Editing an antibody Fv against the Link domain of hyaluronan and proteoglycan link protein 2

The target was the Link domain of human hyaluronan and proteoglycan link protein 2: VVFPYQPSRGRYQFNYYEAKQACEEQDGRLATYSQLYQAWTEGLDWCNAGWLLEGSVRYPVLTARAPCGGRGRPGIRSYGPRDRMRDRYDAFCFT

The starting Fv, numbered sequentially along each chain, was: VH: QITLKESGPTLVKPTQTLTLTCTVSGFSLSKSVIHWIRQPPGKALEWLGVIIFNDEVFYNAAFMSRLTITKDNSKNQVVLTMNNMDPVDTATYYCARQSNGSNAFGYWGQGTLVTVSS VL: DIQMTQSPSSLSASVGDRVTITCKASQDVDYMLAWYQQKPGKAPKLLIYDASNRETGVPDRFSGSGYGTDFTFTISSLQPEDIATYFCQQDSSDTITFGQGTKLEIK

Computed backbone of the complex, before any changes:
């Protein structure tokens, strides 16, 4: 099961290594892109970007809305390459 | 094995309606994203539209007034209907499935050439 | 719509050569770019997704790079079976668009 995870402080608080650790603390691990894709086809819709195991940062959209890629077709959005140490996002965890 | 196969008429007359069927196997349409793409002879590919796993459909604006995409999960079929065909619509028509590991098309049908002429 | 312009339109090279094809987008497509190989009479085959990631089963000689509007596809050592037309594709906007293609021939 894939789930989005963020700390109680709010969104976008993890670098890649912190996100990896956070998922492990939830008895899981960072989700792969393929696992995120599967969850998206099963209904996962989340407007905040999160780290994946491969080091990419993405978010799944089923219902397009202004803060989530605006008007357009559903898809898994990409933020492109990000710095694993310096850039901060949520996490997608897999159990 | 994952397969997609386009079927339907290979010759239509101008103004007629084209109906093409994409028959799939090896995966569930209810969890898949299926695109229709065409290629006029010697020209670039043109994206026509997509039907996603929840039956929502999105069309290329250039064609949306003439296109309908539907699916029947129980028959493993996705159907493209294109009204008012014109000789410029002569092309090879493909259905393709979006890959699970990317936002690109990892699985394509063999394509079917549709010729529009009098 | 985002226009994808490839260079060159055609190209002839020898076995073992390094081949480079470029793709330029009329608007920023971030990393939402793929490269396909198409042999005559066949459907396209996905080689590269998200600008630089090789699809499973694709030989190491194929690579991609780029971001935003300027993208490069490279074959590090051309093989006889690489004769094909190569296309880029963006999926950054509501409408998916493809490059015009680059026809690659062996000398």
């Amino acid at each position: 099961v894939v789930f989005p995870y963020q700390p109680s402080r709010g969104r976008y608080q993890f670098n890649y290594y912190e996100a990896k650790q956070a998922c492990e603390e939830q008895d899981g691990r960072l989700a792969t892109y393929s696992q995120l894709y599967q969850a998206w086809t099963e209904g996962l819709d989340w407007c905040n970007a999160g780290w994946l195991l491969e080091g990419s940062v993405r978010y799944p959209v089923l219902t397009a809305r202004a803060p989530c890629g605006g008007r357009g077709r559903p898809g898994i959005r990409s933020y492109g390459p990000r710095d694993r140490m310096r850039d901060r996002y949520d996490a997608f965890c897999f159990t | 094995q994952i397969t997609l196969k386009e079927s339907g008429p290979t010759l239509v007359k101008p103004t007629q309606t084209l109906t093409l069927t994409c028959t799939v196997s090896g995966f569930s349409l209810s969890k898949s994203v299926i695109h229709w793409i065409r290629q006029p002879p010697g020209k670039a590919l043109e994206w026509l539209g997509v039907i996603i796993f929840n039956d929502e459909v999105f069309y290329n604006a250039a064609f949306m007034s003439r296109l309908t995409i539907t699916k029947d999960n129980s028959k493993n079929q996705v159907v493209l209907t294109m009204n008012n065909m014109d000789p410029v619509d002569t092309a090879t028509y493909y259905c393709a499935r979006q890959s699970n590991g990317s936002n690109a098309f990892g699985y394509w049908g063999q394509g079917t050439l549709v010729t529009v002429s009098s | 719509d985002i226009q994808m312009t490839q260079s060159p339109s055609s190209l002839s090279a020898s076995v073992g050569d390094r081949v480079t094809i470029t793709c330029k987008a009329s608007q920023d497509v971030d990393y939402m770019l793929a490269w396909y190989q198409q042999k005559p009479g066949k459907a396209p085959k996905l080689l590269i997704y998200d600008a630089s990631n090789r699809e499973t089963g694709v030989p190491d000689r194929f690579s991609g790079s780029g971001y935003g509007t300027d993208f490069t596809f490279t074959i590090s050592s051309l093989q006889p079976e690489d004769i094909a037309t190569y296309f880029c594709q963006q999926d950054s906007s509501d409408t998916i668009t493809f490059g015009q293609g680059t026809k690659l021939e062996i000398k």

All structures and binding effects here were computed rather than measured, and may be mistaken.

The first design combined VH Phe53Glu with VL Met32Ile, and its predicted binding was judged far worse than that of the start. VH Phe53, in CDR-H2, had rested against target Trp40, Thr41 and Leu62, while VL Met32 had only grazed target Ile76 and Ser78. The variant could not be placed reliably, so its contacts were unknown. A carboxylate probably suited that largely nonpolar patch poorly, although the two edits were not separated. Neither was kept.

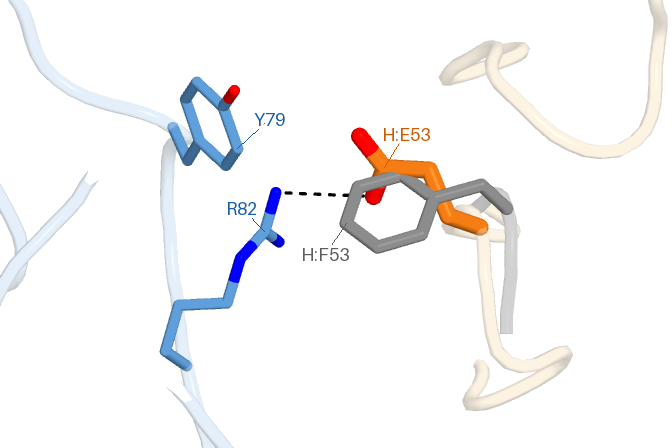
VH Phe53Glu with target Tyr79 and Arg82, the old binder laid onto the new pose, with the old side chain gray, the new one orange and target residues blue. Only one of the repeated predictions is pictured each time, with dashes for its possible hydrogen bonds; some don't hold up in repeat predictions, and the text doesn't count them.

With VL Asp30Ser and Ile96Leu, the modelled affinity was seemingly about the same as at the start. VL Ser30 gave up a faint contact with target residues 78 to 80, and VL Leu96 sat less snugly against target Arg73. VL Tyr31 gained hydrogen bonds to the backbone of target Tyr79 and Gly80, perhaps in compensation. The start remained the best design so far.

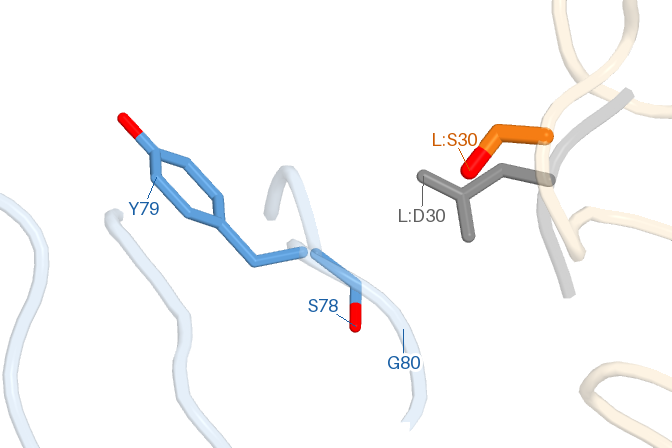
VL Asp30Ser with target Ser78, Tyr79 and Gly80.

Carrying VH Lys31Asp and VL Tyr31Val, the Fv was predicted to bind about as tightly as before. VH position 31 traded a salt bridge with target Glu42 for a backbone hydrogen bond to Tyr37 and packing against Thr41. The small VL valine only brushed the target loop where the tyrosine had covered Gly80 and Pro81. Neither original side chain seemed essential, but both stayed.

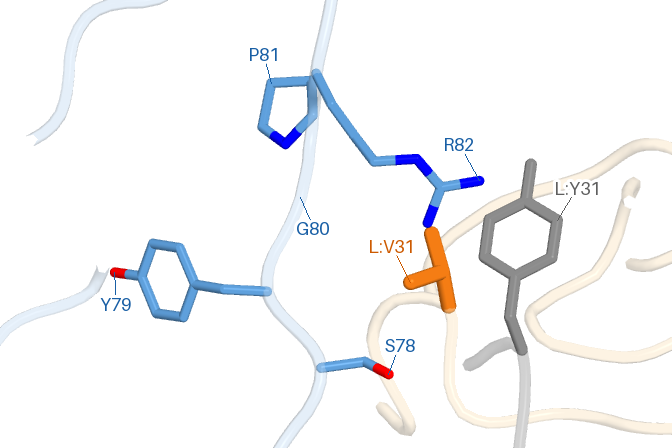
VL Tyr31Val with the target stretch from Ser78 to Arg82.

Computed binding after VH Glu56Asn, Phe58Tyr, Gln98Thr and Asn100Ser was on par with the start. VH Tyr58 lay against target Arg73 and Pro74 as the phenylalanine had. In CDR-H3, Thr98 gained a hydrogen bond to target Tyr37 while Ser100 lost the packing against it, and VH position 56 had little contact to lose. These exchanges were not carried forward.

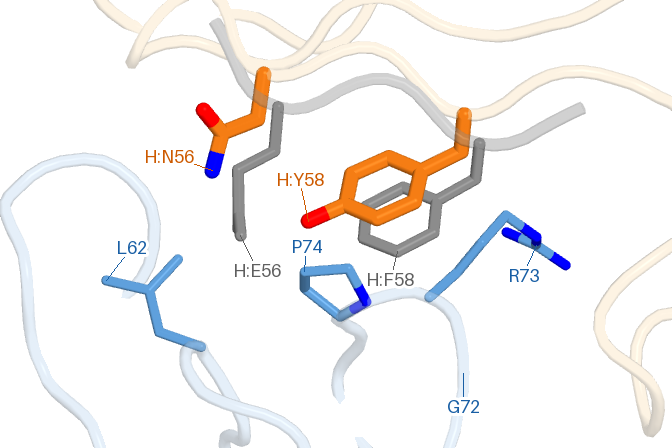
VH Phe58Tyr and Glu56Asn with target Leu62, Gly72, Arg73 and Pro74.

VH Lys31Glu, Phe58Leu and Asn103Phe, together with VL Met32Ser, seemed to hurt predicted binding badly and were dropped. No dependable binding mode emerged. The edits removed the lysine that paired with target Glu42, the ring against target Arg73 and Pro74, and the amide that bonded to target Tyr33 and the Ile76 backbone. Any of these losses could have contributed.

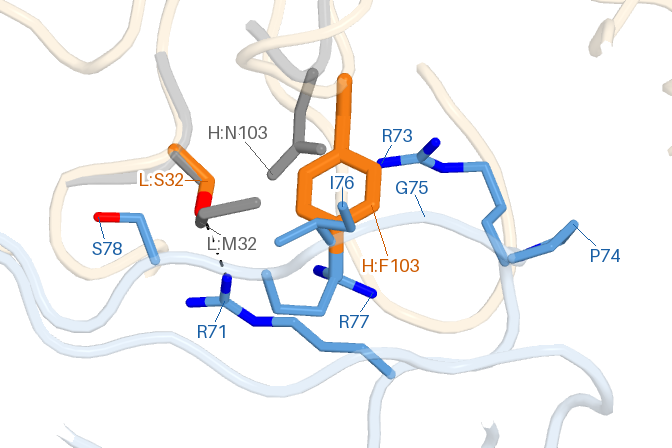
VH Asn103Phe and VL Met32Ser with target Arg71 and Arg73 to Ser78, the old binder laid onto the new pose.

The computed effect of VH Ser102Val and Asn103Phe was to weaken binding greatly, again without a trustworthy pose, so the start was retained. VH Ser102 had only skimmed target Tyr33 and Tyr37, which made Asn103Phe, shared with the previous design, the stronger suspect. A phenyl ring is bulky and cannot replace an amide's hydrogen bonds.

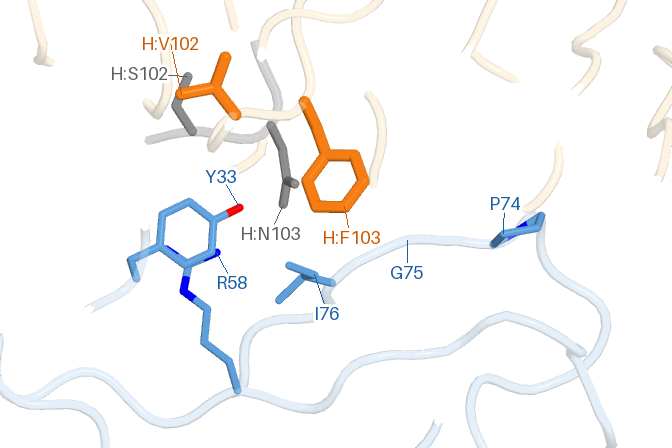
VH Asn103Phe and Ser102Val with target Tyr33, Arg58 and Pro74 to Ile76.

A design with VH Ser99Phe and VL Asp30His was compared with the start, and its predicted binding was judged equivalent. Despite its size, VH Phe99 touched target Tyr37 as lightly as the serine had, and VL His30 found no lasting partner. Target Tyr33 exchanged its hydrogen bond to VH Asn103 for two to the CDR-H3 backbone, suggesting that this bond was replaceable. Neither edit was adopted.

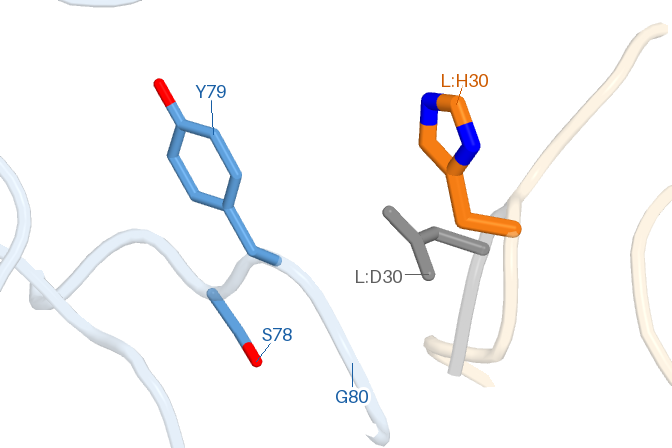
VL Asp30His with target Ser78, Tyr79 and Gly80.

For VH Gln98Asn with VL Asp94Asn, the modelled affinity was apparently unchanged. VH Asn98 bonded to and packed against target Tyr37, but VH Asn100 lost its hold on that ring. VL Asn94 preserved the aspartate's contacts with target Gly72 and Arg73 and added a hydrogen bond to the Arg73 backbone. The extra bonds brought no evident benefit, and the start stayed in place.

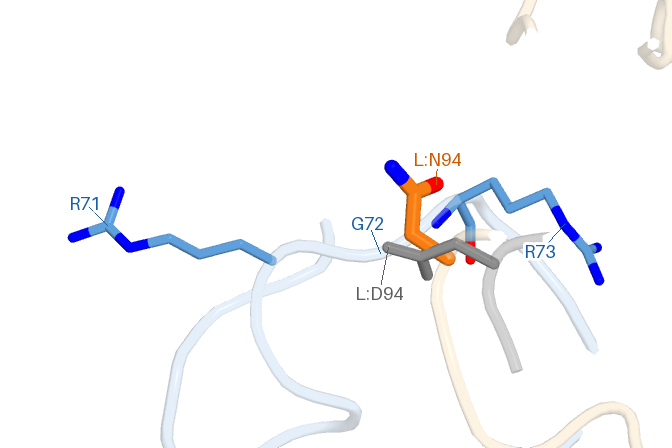
VL Asp94Asn with target Arg71, Gly72 and Arg73.

With VL Met32Glu and Asp94Tyr, the Fv was predicted to bind far more tightly, and this became the best design so far. In CDR-L1, where methionine had made only glancing contacts, Glu32 formed a salt bridge with target Arg77 and a hydrogen bond to the Ser78 backbone. In CDR-L3, Tyr94 kept the earlier contacts, added packing against target Arg73 and made a backbone-to-backbone hydrogen bond with Arg71. VL Asp91 now paired with target Arg71 as well as Arg73. An acid and an aromatic ring both plausibly suited this arginine-rich surface, though their shares of the gain were not separated.

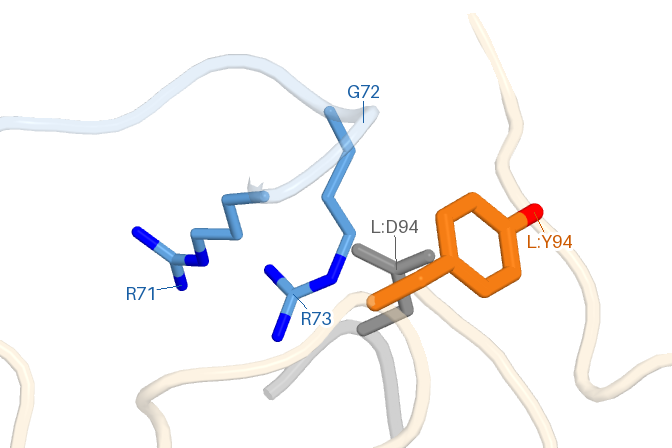
VL Asp94Tyr with target Arg71, Gly72 and Arg73.

Expected binding after adding VH Ser30Asp and Glu56Leu with VL Tyr31Ile and Ser92Ala was level with the best design so far. Neither new VH residue engaged the target. VL Ile31 shifted the packing from target Gly80 and Pro81 to Ser78, Tyr79 and Arg82, and the VL Ala92 backbone bonded to target Arg71. VL Glu32 switched from target Arg77 to Arg71, which VL Asp91 released. The edits were set aside.

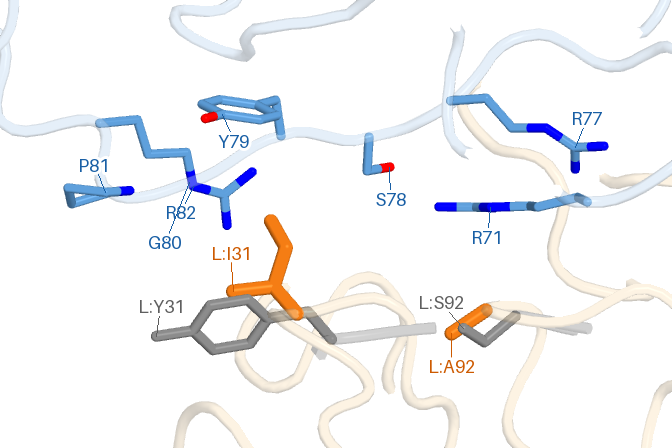
VL Tyr31Ile and Ser92Ala with target Arg71 and Arg77 to Arg82.

The same VL Tyr31Ile and Ser92Ala, now with VH Phe53Leu and Asn103Asp, seemed to help predicted binding slightly, and all four were carried forward. VH Leu53 still covered target Trp40 and Thr41, though not Leu62, while VH Asp103 lost the asparagine's hydrogen bonds. VL Ile31 lay along target Ser78 to Gly80 and Arg82, the VL Ala92 backbone bonded to target Arg77, and VL Asp30 and Tyr67 bonded to the target Gly80 backbone. This time the VL salt bridges survived, which may explain the small advantage.

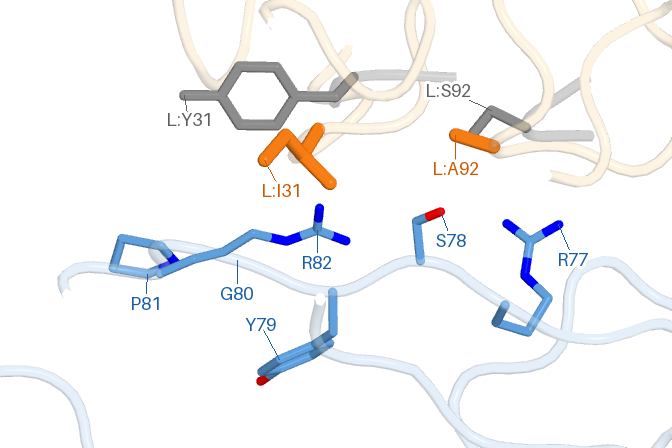
VL Tyr31Ile and Ser92Ala with the target stretch from Arg77 to Arg82.

What VH Lys31Tyr and VL Asp91Trp did to modelled binding was weaken it sharply, and both were discarded. VH Tyr31 kept the backbone hydrogen bond to target Tyr37. VL Trp91, however, forfeited the salt bridges to target Arg71 and Arg73, and VH Trp47 also lost its contact with Arg73. Removing an acid that served two arginines was the likelier cause.

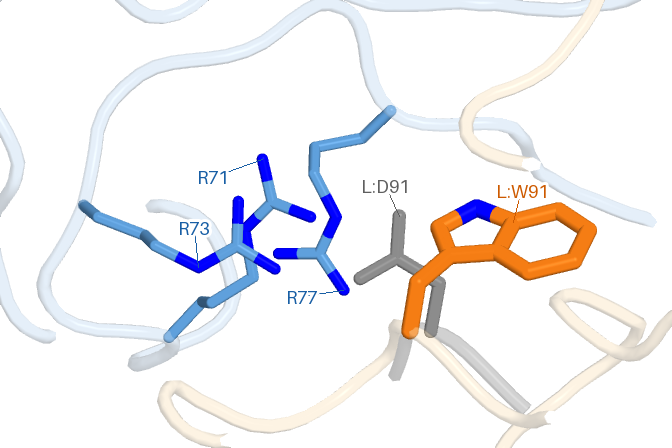
VL Asp91Trp with target Arg71, Arg73 and Arg77.

Set against the best design so far, VH Val57Ile with Gln98Asn was judged equivalent in predicted binding and was not kept. VH position 57 had no stable target contact with either side chain. The shorter VH Asn98 lost the hydrogen bond to target Tyr33 and the packing against Tyr37 that glutamine had by then acquired, while VH Lys31 regained its salt bridge with target Glu42.

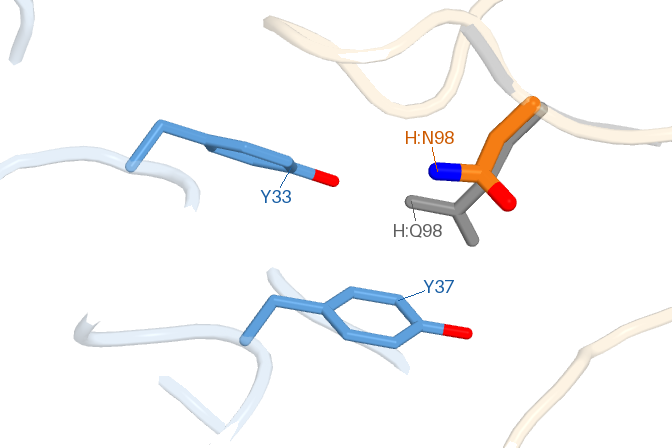
VH Gln98Asn with target Tyr33 and Tyr37.

With VH Gln98Glu and the reversion VH Asp103Asn, the computed affinity was seemingly higher, giving a new best design so far. VH Asn103 recovered its hydrogen bond to the target Ile76 backbone, probably because an amide can donate one where a carboxylate cannot. VH Glu98 merely brushed target Tyr37, so its contacts did not explain the gain, although a longer-range attraction to the target's arginines was possible.

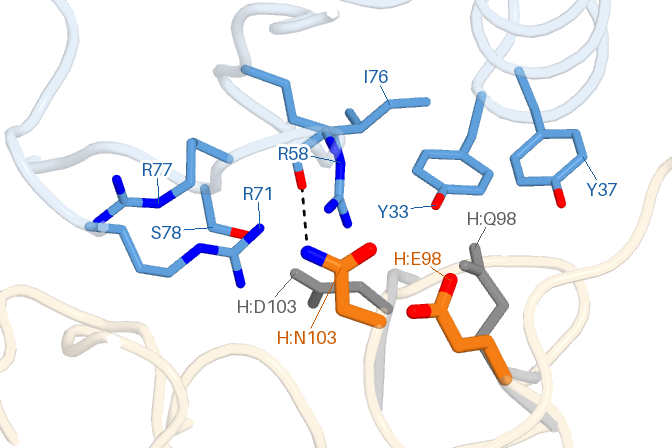
VH Asp103Asn and Gln98Glu with target Tyr33, Tyr37, Arg58, Arg71 and Ile76 to Ser78.

Predicted binding after the reversions VH Leu53Phe and VL Ile31Tyr, Glu32Met and Ala92Ser was worse than that of the best design so far. VH Phe53 reached target Leu62 again, and VL Tyr31 returned to target Gly80 and Pro81. But VL Met32 lost the salt bridge to target Arg77 and the bond to Ser78, VL Ser92 lost the backbone bond to Arg77, and VH Asn103 let go of target Ile76. The thinner polar network probably outweighed the recovered packing, and the reversions were rejected.

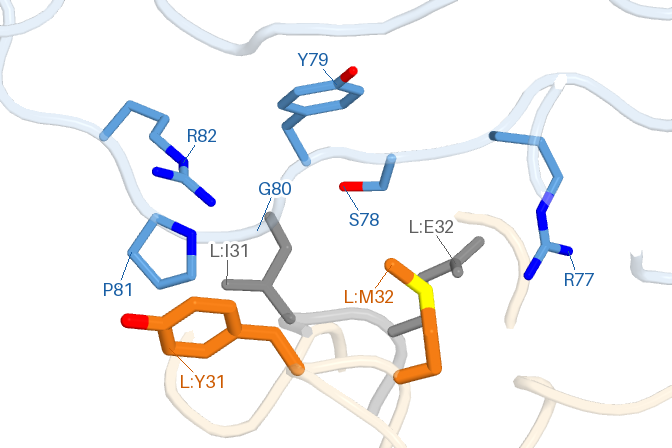
VL Ile31Tyr and Glu32Met with the target stretch from Arg77 to Arg82.

With VL Asn53Trp, Ala92Asp, Ser93Trp and Ile96Tyr, the Fv was expected to bind far less tightly. VL Trp93 spread over target Gly69, Gly72, Arg73 and Arg77, whereas VL Trp53 remained peripheral. VL Asp92 lost the backbone bond to target Arg77, VL Tyr96 replaced packing against target Arg73 with a hydrogen bond, and VH Trp47 came away from that arginine. The added bulk may have disturbed the fit around Arg73 despite the new contacts. None of the four was kept.

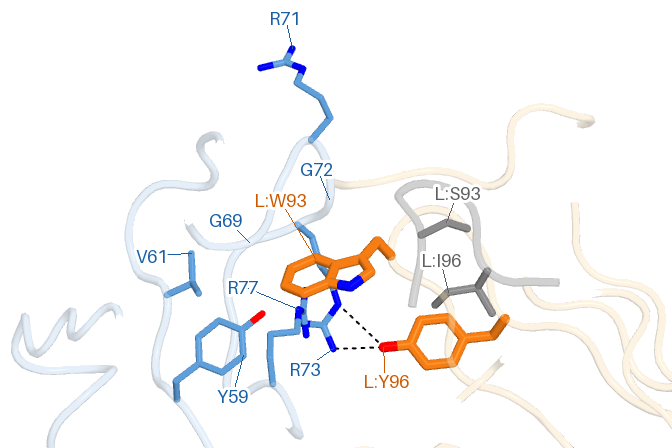
VL Ser93Trp and Ile96Tyr with target residues including Gly69, Arg71, Gly72, Arg73 and Arg77.

The best design overall, predicted to bind far better than the start, carried VH Phe53Leu and Gln98Glu with VL Tyr31Ile, Met32Glu, Ser92Ala and Asp94Tyr: VH: QITLKESGPTLVKPTQTLTLTCTVSGFSLSKSVIHWIRQPPGKALEWLGVIILNDEVFYNAAFMSRLTITKDNSKNQVVLTMNNMDPVDTATYYCARESNGSNAFGYWGQGTLVTVSS VL: DIQMTQSPSSLSASVGDRVTITCKASQDVDIELAWYQQKPGKAPKLLIYDASNRETGVPDRFSGSGYGTDFTFTISSLQPEDIATYFCQQDASYTITFGQGTKLEIK

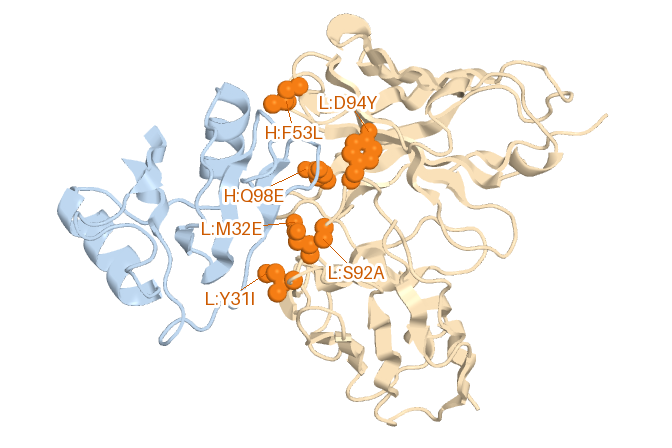
The final complex, with the target pale blue, the binder pale orange and side chains that differ from the start as orange spheres.

The predictions favored a binder that met the target's arginines with well-placed acids: VL Asp91 for Arg71 and Arg73, VL Glu32 for Arg77, and VL Asp50 for Arg58 and Arg82. They also favored aromatic and aliphatic packing around target Arg73, from VL Tyr94 and Ile96 and VH Trp47 and Phe58. The largest gain came with VL Glu32 and Tyr94 together. Elsewhere, the preferred choices were a hydrophobic residue at VH 53 against target Trp40 and Thr41, asparagine at VH 103 for the target Ile76 backbone and, less certainly, isoleucine at VL 31 with alanine at VL 92. The changes to avoid, each inferred from designs with several edits, were an acid at VH 53, a phenyl ring at VH 103, loss of the acid at VL 91, and crowding CDR-L3 with further large rings.